Mutating an antibody Fv against a YqcC family protein

The target was a YqcC family protein from Aliiglaciecola, possibly just one domain of it.

Target sequence: MTISRTEILNRLSNLEVVMRREKLWAAQAPSQDALKSELPFAFDTLSIEQWLQFVFIPKMTELINRGLALPNSMVILPAVQNSLREEDYPLVYKAINEIDLLFNAGNPKS

Starting heavy (HC) and light (LC) variable domains: VH: EVQLVESGGGLVQPGGSLRLSCAASGFTFFYQYDSWVRQAPGKGLEWVSLIVGSSRTNYADSVKGRFIISRDNSKNTLYLQMNSLRAEDTAVYYCARYEDFSLEPVWGQGTTVTVSS VL: DIQLTQSPSFLSASVGDRVTITCRASQGISPLLAWYQQKPGKAPKLLIYGISYLQSGVPSRFSGSGSGTEFKLTISSLQPEDFATYYCQQLSKSPTLTFGQGTRLEIK

Co-folded model of the target and the binder:
């Protein structure tokens, strides 16, 4: 068993919880134009916390709930490190690192 | 397992045309950032072109107006149409891809284009 | 457009040396900075992505650091297989994908 979809959902829920606790969860969505970015991490239009809240979590939740194919790799923590200091957001760092590790550790070659 | 495999390289005369293909396997259908990068013999890596999402493209000045990047998502294949080829276009051509949720790019093995009379 | 300038362009070093290669950007850049190793006749091999993240299978003697406009690749104890050409690379908002000119590392 490479990746548990239930475990991924639990980790996404935890990410929301820690983002709220560390005051990164916004009440207002970005503009529809900002959400339409096609660049990796929407780095031209969104902050990393906006991308996590309004793009990453909703998209992963949709994929899991609809039984669709999941991404082949997960490397998000470096994007978080670029914008957010670990000493200010330790719980978000931990949550993101655990998602990255879970996703990438679940694909061993047989 | 993800892979990118280039094909379509070969020998062509100056002024000629060639179409390179980059077949992708093991990838999902998410927004992807795909590019062509080339390396002339004994030279460094040079970015050629990229395509993001459905149709957003950009080109290096050295190829603008002569090369056309495209992608057919139903075939999971990236293309580079090369027109009005010149001797300085001689290189190994690589494709590279970033996926939505990863800062880790994937590279192909390269295909060789030789422009010579 | 963003330009990446590597220094030095050429480096001669001995096995066991600590080596540092610097990549300077003409303006502040995104987290999409990577370091590549390339040996003759081979495709570039990713070493470091996201400034400081080590690619799977790359020895821990390789490390990346930096912020703003200056980034460094460090090899803590040079091994014989590390003699190669090294490139930094980043993706801009334009978008463009930009490479440094390369640093050739040779055995002394």
């Amino acid at each position: 068993m490479t990746i548990s979809r239930t475990e991924i959902l639990n980790r996404l829920s935890n990410l929301e919880v820690v983002m709220r606790r560390e005051k990164l969860w916004a009440a207002q969505a970005p503009s529809q134009d900002a959400l339409k970015s096609e660049l990796p991490f929407a780095f031209d239009t969104l902050s990393i916390e906006q991308w996590l809240q309004f793009v990453f979590i909703p998209k992963m939740t949709e994929l899991i709930n609809r039984g669709l194919a999941l991404p082949n790799s997960m490397v998000i923590l470096p994007a978080v490190q670029n914008s957010l200091r670990e000493e200010d957001y330790p719980l978000v760092y931990k949550a993101i690192n655990e998602i990255d590790l879970l996703f990438n550790a679940g694909n061993p070659k047989s | 397992e993800v892979q990118l495999v280039e094909s379509g390289g070969g020998l062509v005369q100056p002024g000629g045309s060639l179409r390179l293909s980059c077949a992708a396997s093991g990838f999902t259908f998410f927004y992807q950032y795909d590019s062509w990068v080339r390396q002339a013999p004994g030279k460094g890596l040079e970015w050629v072109s990229l395509i993001v999402g459905s149709s957003r493209t950009n080109y290096a000045d050295s190829v603008k107006g002569r090369f056309i990047i495209s992608r057919d998502n139903s075939k999971n294949t990236l293309y580079l149409q090369m027109n009005s080829l010149r001797a300085e276009d001689t290189a190994v051509y690589y494709c590279a891809r970033y996926e939505d949720f990863s800062l880790e790019p994937v590279w192909g093995q390269g295909t060789t284009v030789t422009v010579s009379s | 457009d963003i330009q990446l300038t590597q220094s030095p362009s050429f480096l001669s070093a001995s096995v066991g040396d600590r080596v540092t290669i610097t990549c300077r950007a003409s303006q502040g850049i995104s987290p999409l900075l990577a370091w590549y190793q390339q040996k003759p006749g081979k495709a570039p091999k990713l070493l470091i992505y996201g400034i400081s993240y080590l690619q799977s299978g790359v020895p821990s003697r390789f490390s990346g650091s930096g912020s703003g406009t200056e980034f460094k690749l460090t090899i803590s104890s040079l091994q014989p297989e590390d003699f190669a050409t090294y490139y930094c690379q980043q993706l801009s908002k334009s978008p463009t994908l930009t490479f440094g000119q390369g640093t050739r590392l040779e055995i002394k």

The site combined loops around E38–D44 and A69–V75 with helical residues including W51, F56, K59, M60, P78 and A79. Binder residues are marked HC or LC, and unmarked ones belong to the target. Numbering runs sequentially along each chain. Every structure and change in binding described here was computed, not measured. Each design was built on, and compared with, the best so far, called the reference.

1. Carrying HC F30I + HC L103F, the binder was predicted to attach about as firmly as before. HC I30 lost the phenylalanine's contacts with L63 and P71, though HC F29 moved against P71. HC F103 still touched F41, P78 and A79, but lacked the leucine's backbone hydrogen bond to V75. The start remained the reference.

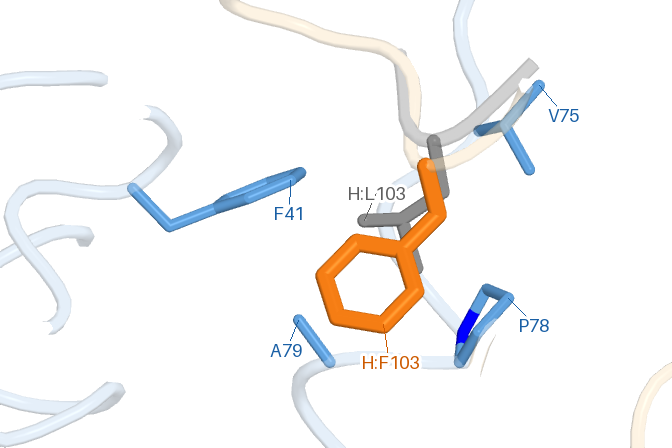
HC L103F beside F41, V75, P78 and A79, with the old side chain gray, the new one orange and target residues blue. Only one of the repeated predictions is pictured each time, with dashes for its possible hydrogen bonds; the text counts only contacts that most of the models share.

2. According to the structural model, HC V52A + HC D100E increased binding. HC D100 had no lasting target contact, whereas glutamate, one methylene longer, formed a salt bridge with K59. That extra reach plausibly helped. In CDR-H2, HC A52 gave up L39 and only grazed E38, which gained a hydrogen bond from HC S54. This became the reference.

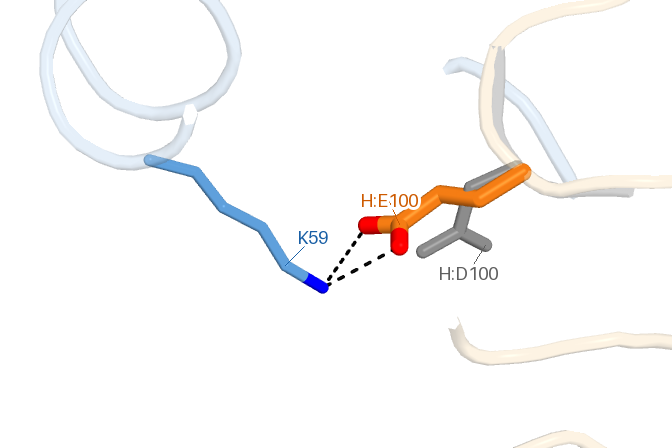
HC D100E with target K59.

3. Bottom line on HC Y98I + LC L32F: improved predicted binding. LC L32 had touched only F43, while the broader phenylalanine ring also covered P40 and F41, a likely good match for this nonpolar loop. Neither residue at HC 98 steadily touched the target. HC R56 also gained a salt bridge with E38. Both mutations were carried forward.

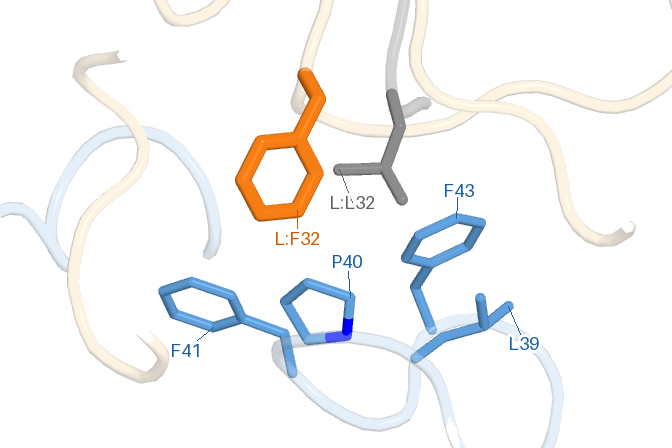
LC L32F beside L39, P40, F41 and F43.

4. With HC Y33F + HC S54T + HC F101H, the binder was expected to attach far less firmly. HC F101 had occupied a pocket formed by W51, F56, K59, M60, P71 and M74. The smaller, polar histidine kept only P71 and M74 of these, adding a hydrogen bond to the S73 backbone. HC F33 and HC T54 both lost their predecessors' hydrogen bonds to E38. The underfilled pocket was a likely cause, though not an isolated one, and the reference stood.

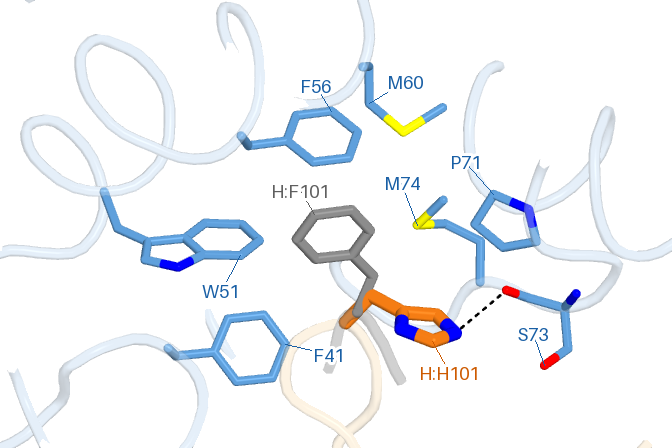
HC F101H among F41, W51, F56, M60, P71, S73 and M74.

5. In the model, HC F29L + HC F101W + HC E104Y decreased binding. Tryptophan touched the same pocket residues as phenylalanine, but HC L29 lost the ring's contacts with L63, L70 and P71. HC Y104, like the glutamate, hardly engaged the target. None was kept.

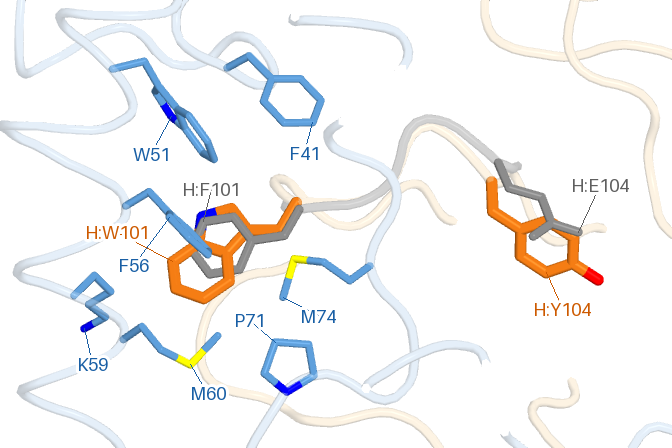
HC F101W + HC E104Y, with F41, W51, F56, K59, M60, P71 and M74.

6. The verdict on HC F101W + LC L91E was poorer predicted binding. Again the larger ring found no new partners. LC L91 had rested against P40 and F43, whereas glutamate only brushed P40, suggesting that charge suited this nonpolar patch badly. The reference was unchanged.

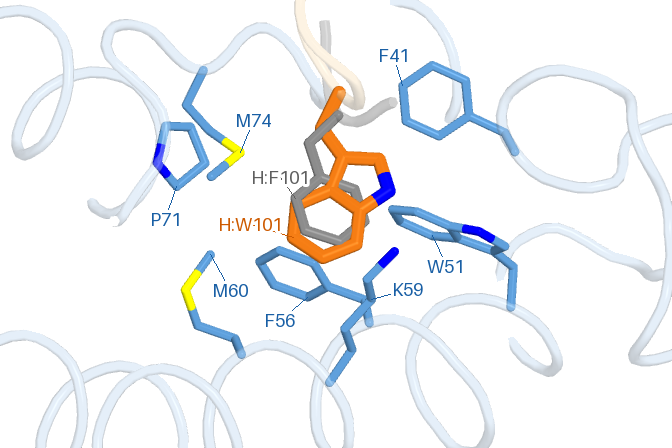
HC F101W among F41, W51, F56, K59, M60, P71 and M74.

7. Carrying HC Y31E + LC Y53F, the binder was predicted to hold with about equal firmness. HC E31 added a salt bridge to K59, which the tyrosine had merely touched. LC F53 stayed against P78 and Q81 but, lacking a hydroxyl, lost the hydrogen bond to Q81. The effects may have cancelled, or both been small. Neither mutation was kept.

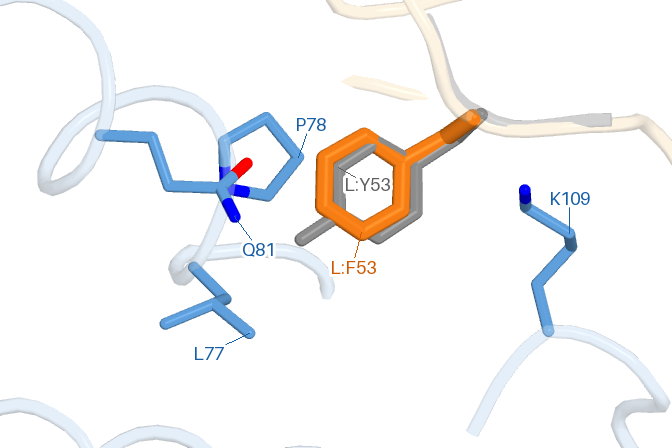
LC Y53F near L77, P78, Q81 and K109.

8. According to the model, HC L103I + HC E104R + LC Y53S increased binding. HC I103 preserved the leucine's contacts with F41, P78 and A79 and its backbone bond to V75. HC R104 lay against V75, which glutamate had only skimmed, perhaps using the long aliphatic stem of arginine. LC S53 kept P78 but gave up Q81. The contacts did not clearly explain the gain, but this became the reference.

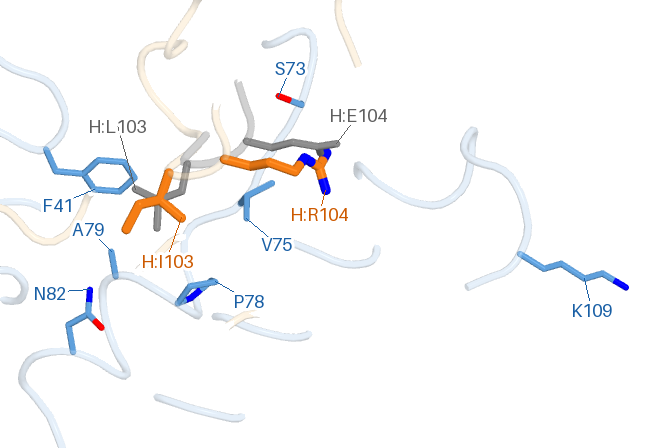
HC L103I + HC E104R, with F41, S73, V75, P78, A79, N82 and K109.

9. Bottom line on HC Y33D + HC S102L: much poorer predicted binding. HC Y33 had lain along E38, L39 and P40, and HC S102 against V75. The mutant could not be placed reliably, so its contacts were unknown. A negative charge near E38, or crowding near V75, might have been responsible. Both were dropped.

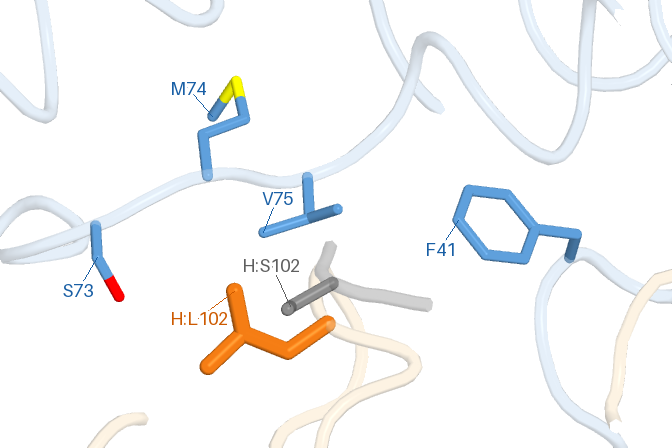
HC S102L near F41, S73, M74 and V75.

10. With HC G53S + HC S102R, the binder was expected to attach far less firmly. Neither residue at HC 53 made lasting target contact. HC R102 kept V75 and added a hydrogen bond to S73, but HC E99 lost its bond to N72 and HC R104 left V75. Arginine may have disturbed its CDR-H3 neighbours, or CDR-H2 may have needed glycine's flexibility. The reference stood.

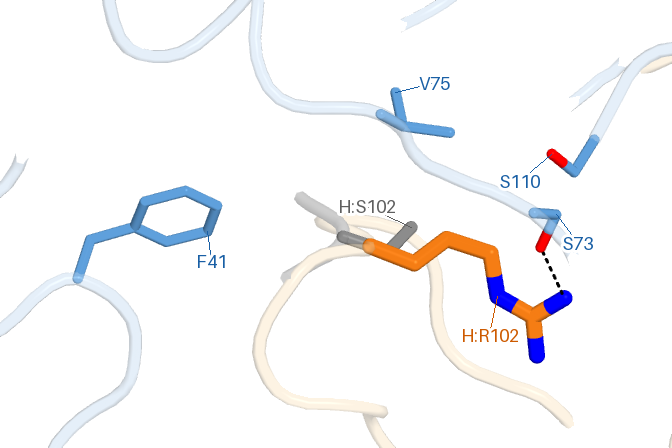
HC S102R near F41, S73, V75 and S110.

11. In the model, HC E100D + LC P31E decreased binding. Shortening HC 100 broke the K59 salt bridge, supporting the idea that reach mattered there. LC E31 still touched N82 but lost the proline's F43 contact and backbone hydrogen bond to N82. Neither was carried forward.

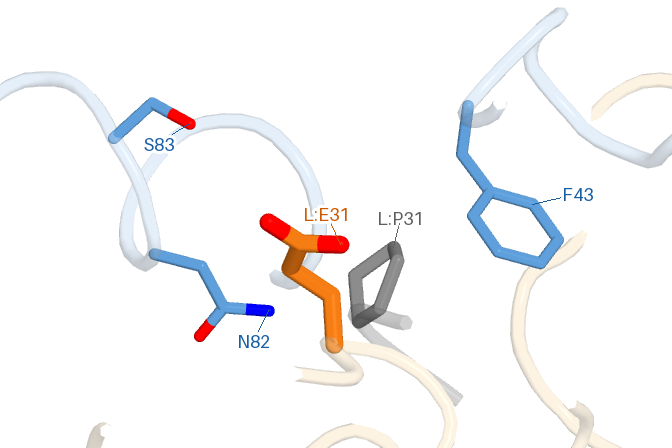
LC P31E beside F43, N82 and S83.

12. The verdict on HC Y31K + HC I98Y was improved predicted binding. HC Y31 had by then no steady contact, and lysine only grazed S37. Restoring HC Y98 gave up the isoleucine's contact with P40. These contacts explained little, although HC F30 gained K59 and HC S54 made a backbone hydrogen bond to E38. This became the reference.

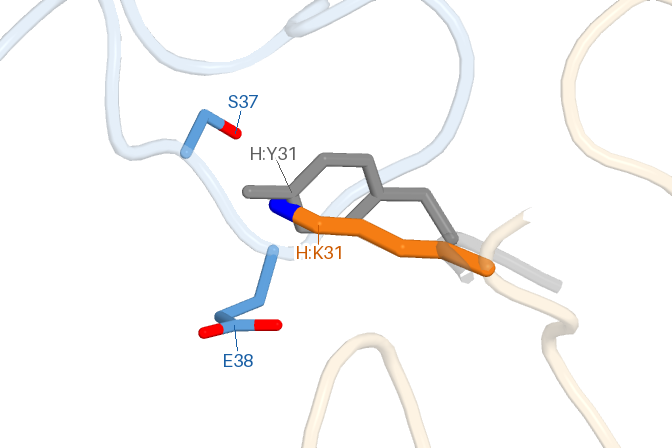
HC Y31K near S37 and E38.

13. Carrying HC A52V + HC R104E + LC S53Y, all reversions, the binder was predicted to attach far less firmly. HC V52 pressed closer to E38, and HC S54 lost its bond there. HC E104 exchanged the V75 contact for a salt bridge with K109, while LC Y53 touched only P78, as serine had. A new salt bridge was thus no guarantee of a gain. The reference stood.

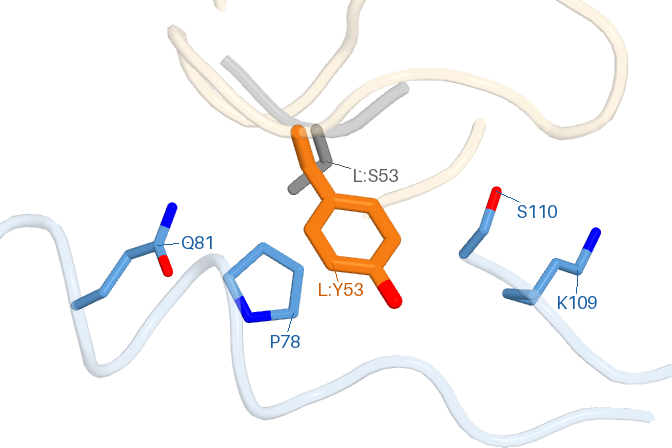
LC S53Y near P78, Q81, K109 and S110.

14. According to the model, HC S102G + LC K93L sharply decreased binding. Glycine only skimmed V75, where serine had sat snugly, and LC L93 touched P40 instead of the lysine's F43 and D44. The binder shifted on the target, and HC E100 lost its K59 salt bridge. Either mutation could have loosened the fit, and both were dropped.

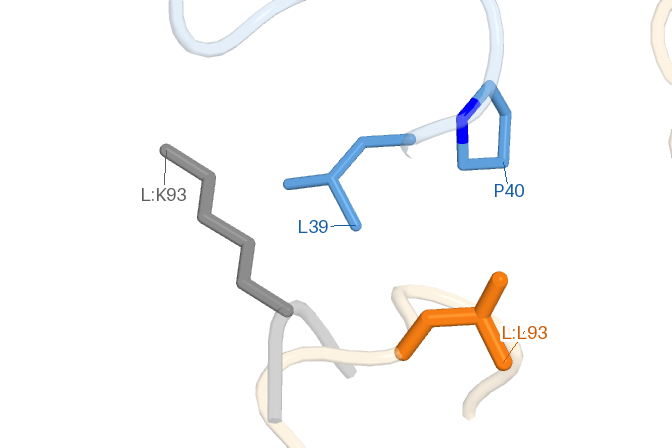
LC K93L with L39 and P40, the old binder laid onto the new pose.

15. Bottom line on HC Y33A + HC E99G: predicted binding about the same. HC A33 kept P40 but lost E38 and L39, and HC G99 gave up hydrogen bonds to N72 and S73. HC R56 gained a salt bridge with D44, which may have compensated. Neither original side chain seemed indispensable, but the reference was retained.

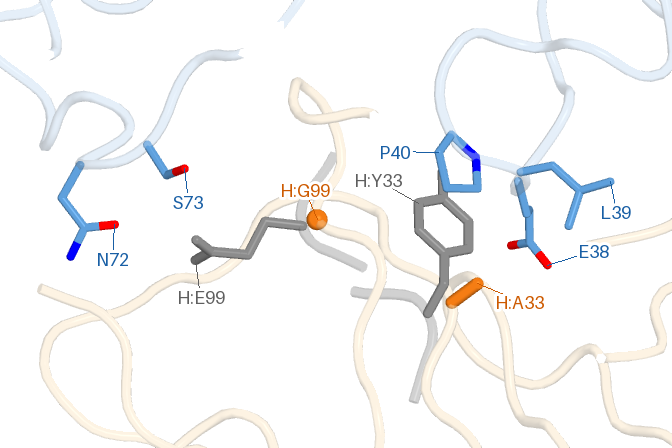
HC Y33A + HC E99G, with E38, L39, P40, N72 and S73.

16. With HC I103L + HC R104E, the binder was expected to attach less firmly. Both residues kept their predecessors' target partners, yet HC E100 lost its K59 salt bridge. As in design 13, glutamate at HC 104 accompanied a predicted loss, perhaps by adding negative charge to an already acidic CDR-H3. Neither reversion was kept.

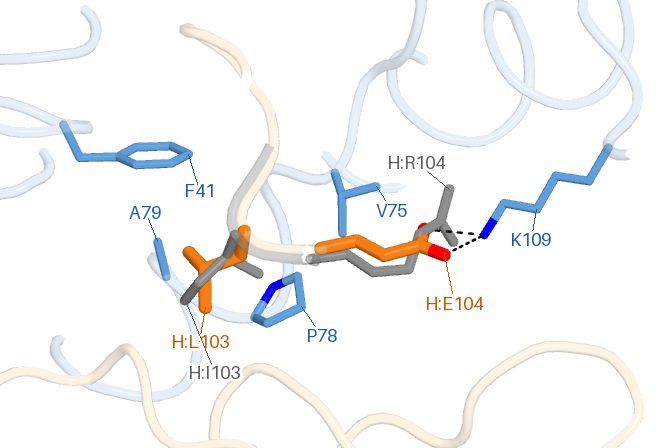
HC I103L + HC R104E, with F41, V75, P78, A79 and K109.

Design 12 was the best overall, with a confidently modelled interface and far better predicted binding than the start. It carried HC Y31K + HC V52A + HC D100E + HC L103I + HC E104R + LC L32F + LC Y53S.

Final sequences: VH: EVQLVESGGGLVQPGGSLRLSCAASGFTFFKQYDSWVRQAPGKGLEWVSLIAGSSRTNYADSVKGRFIISRDNSKNTLYLQMNSLRAEDTAVYYCARYEEFSIRPVWGQGTTVTVSS VL: DIQLTQSPSFLSASVGDRVTITCRASQGISPFLAWYQQKPGKAPKLLIYGISSLQSGVPSRFSGSGSGTEFKLTISSLQPEDFATYYCQQLSKSPTLTFGQGTRLEIK

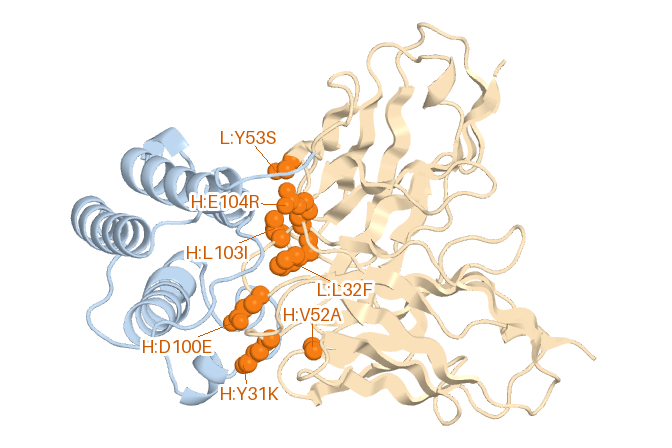
The final complex, with the target pale blue, the binder pale orange and side chains that differ from the start as orange spheres.

Because mutations always came in groups, single-position preferences remain inferences. The predictions favored an interface centred on CDR-H3: phenylalanine at HC 101 in the W51/F56/M60 pocket, glutamate at HC 100 to reach K59, and serine at HC 102 beside V75. They also favored isoleucine at HC 103 against F41, P78 and A79, together with arginine at HC 104. The backbones of HC 101 and HC 103 hydrogen-bonded to V75. Around P40–F43, nonpolar side chains were preferred, notably LC F32 and LC L91, while small residues at HC 52 and LC 53 accompanied gains.

The predictions argued against histidine or tryptophan at HC 101, either enlarging or removing the HC 102 side chain, aspartate at HC 100 or HC 33, and glutamate at HC 104, LC 31 or LC 91.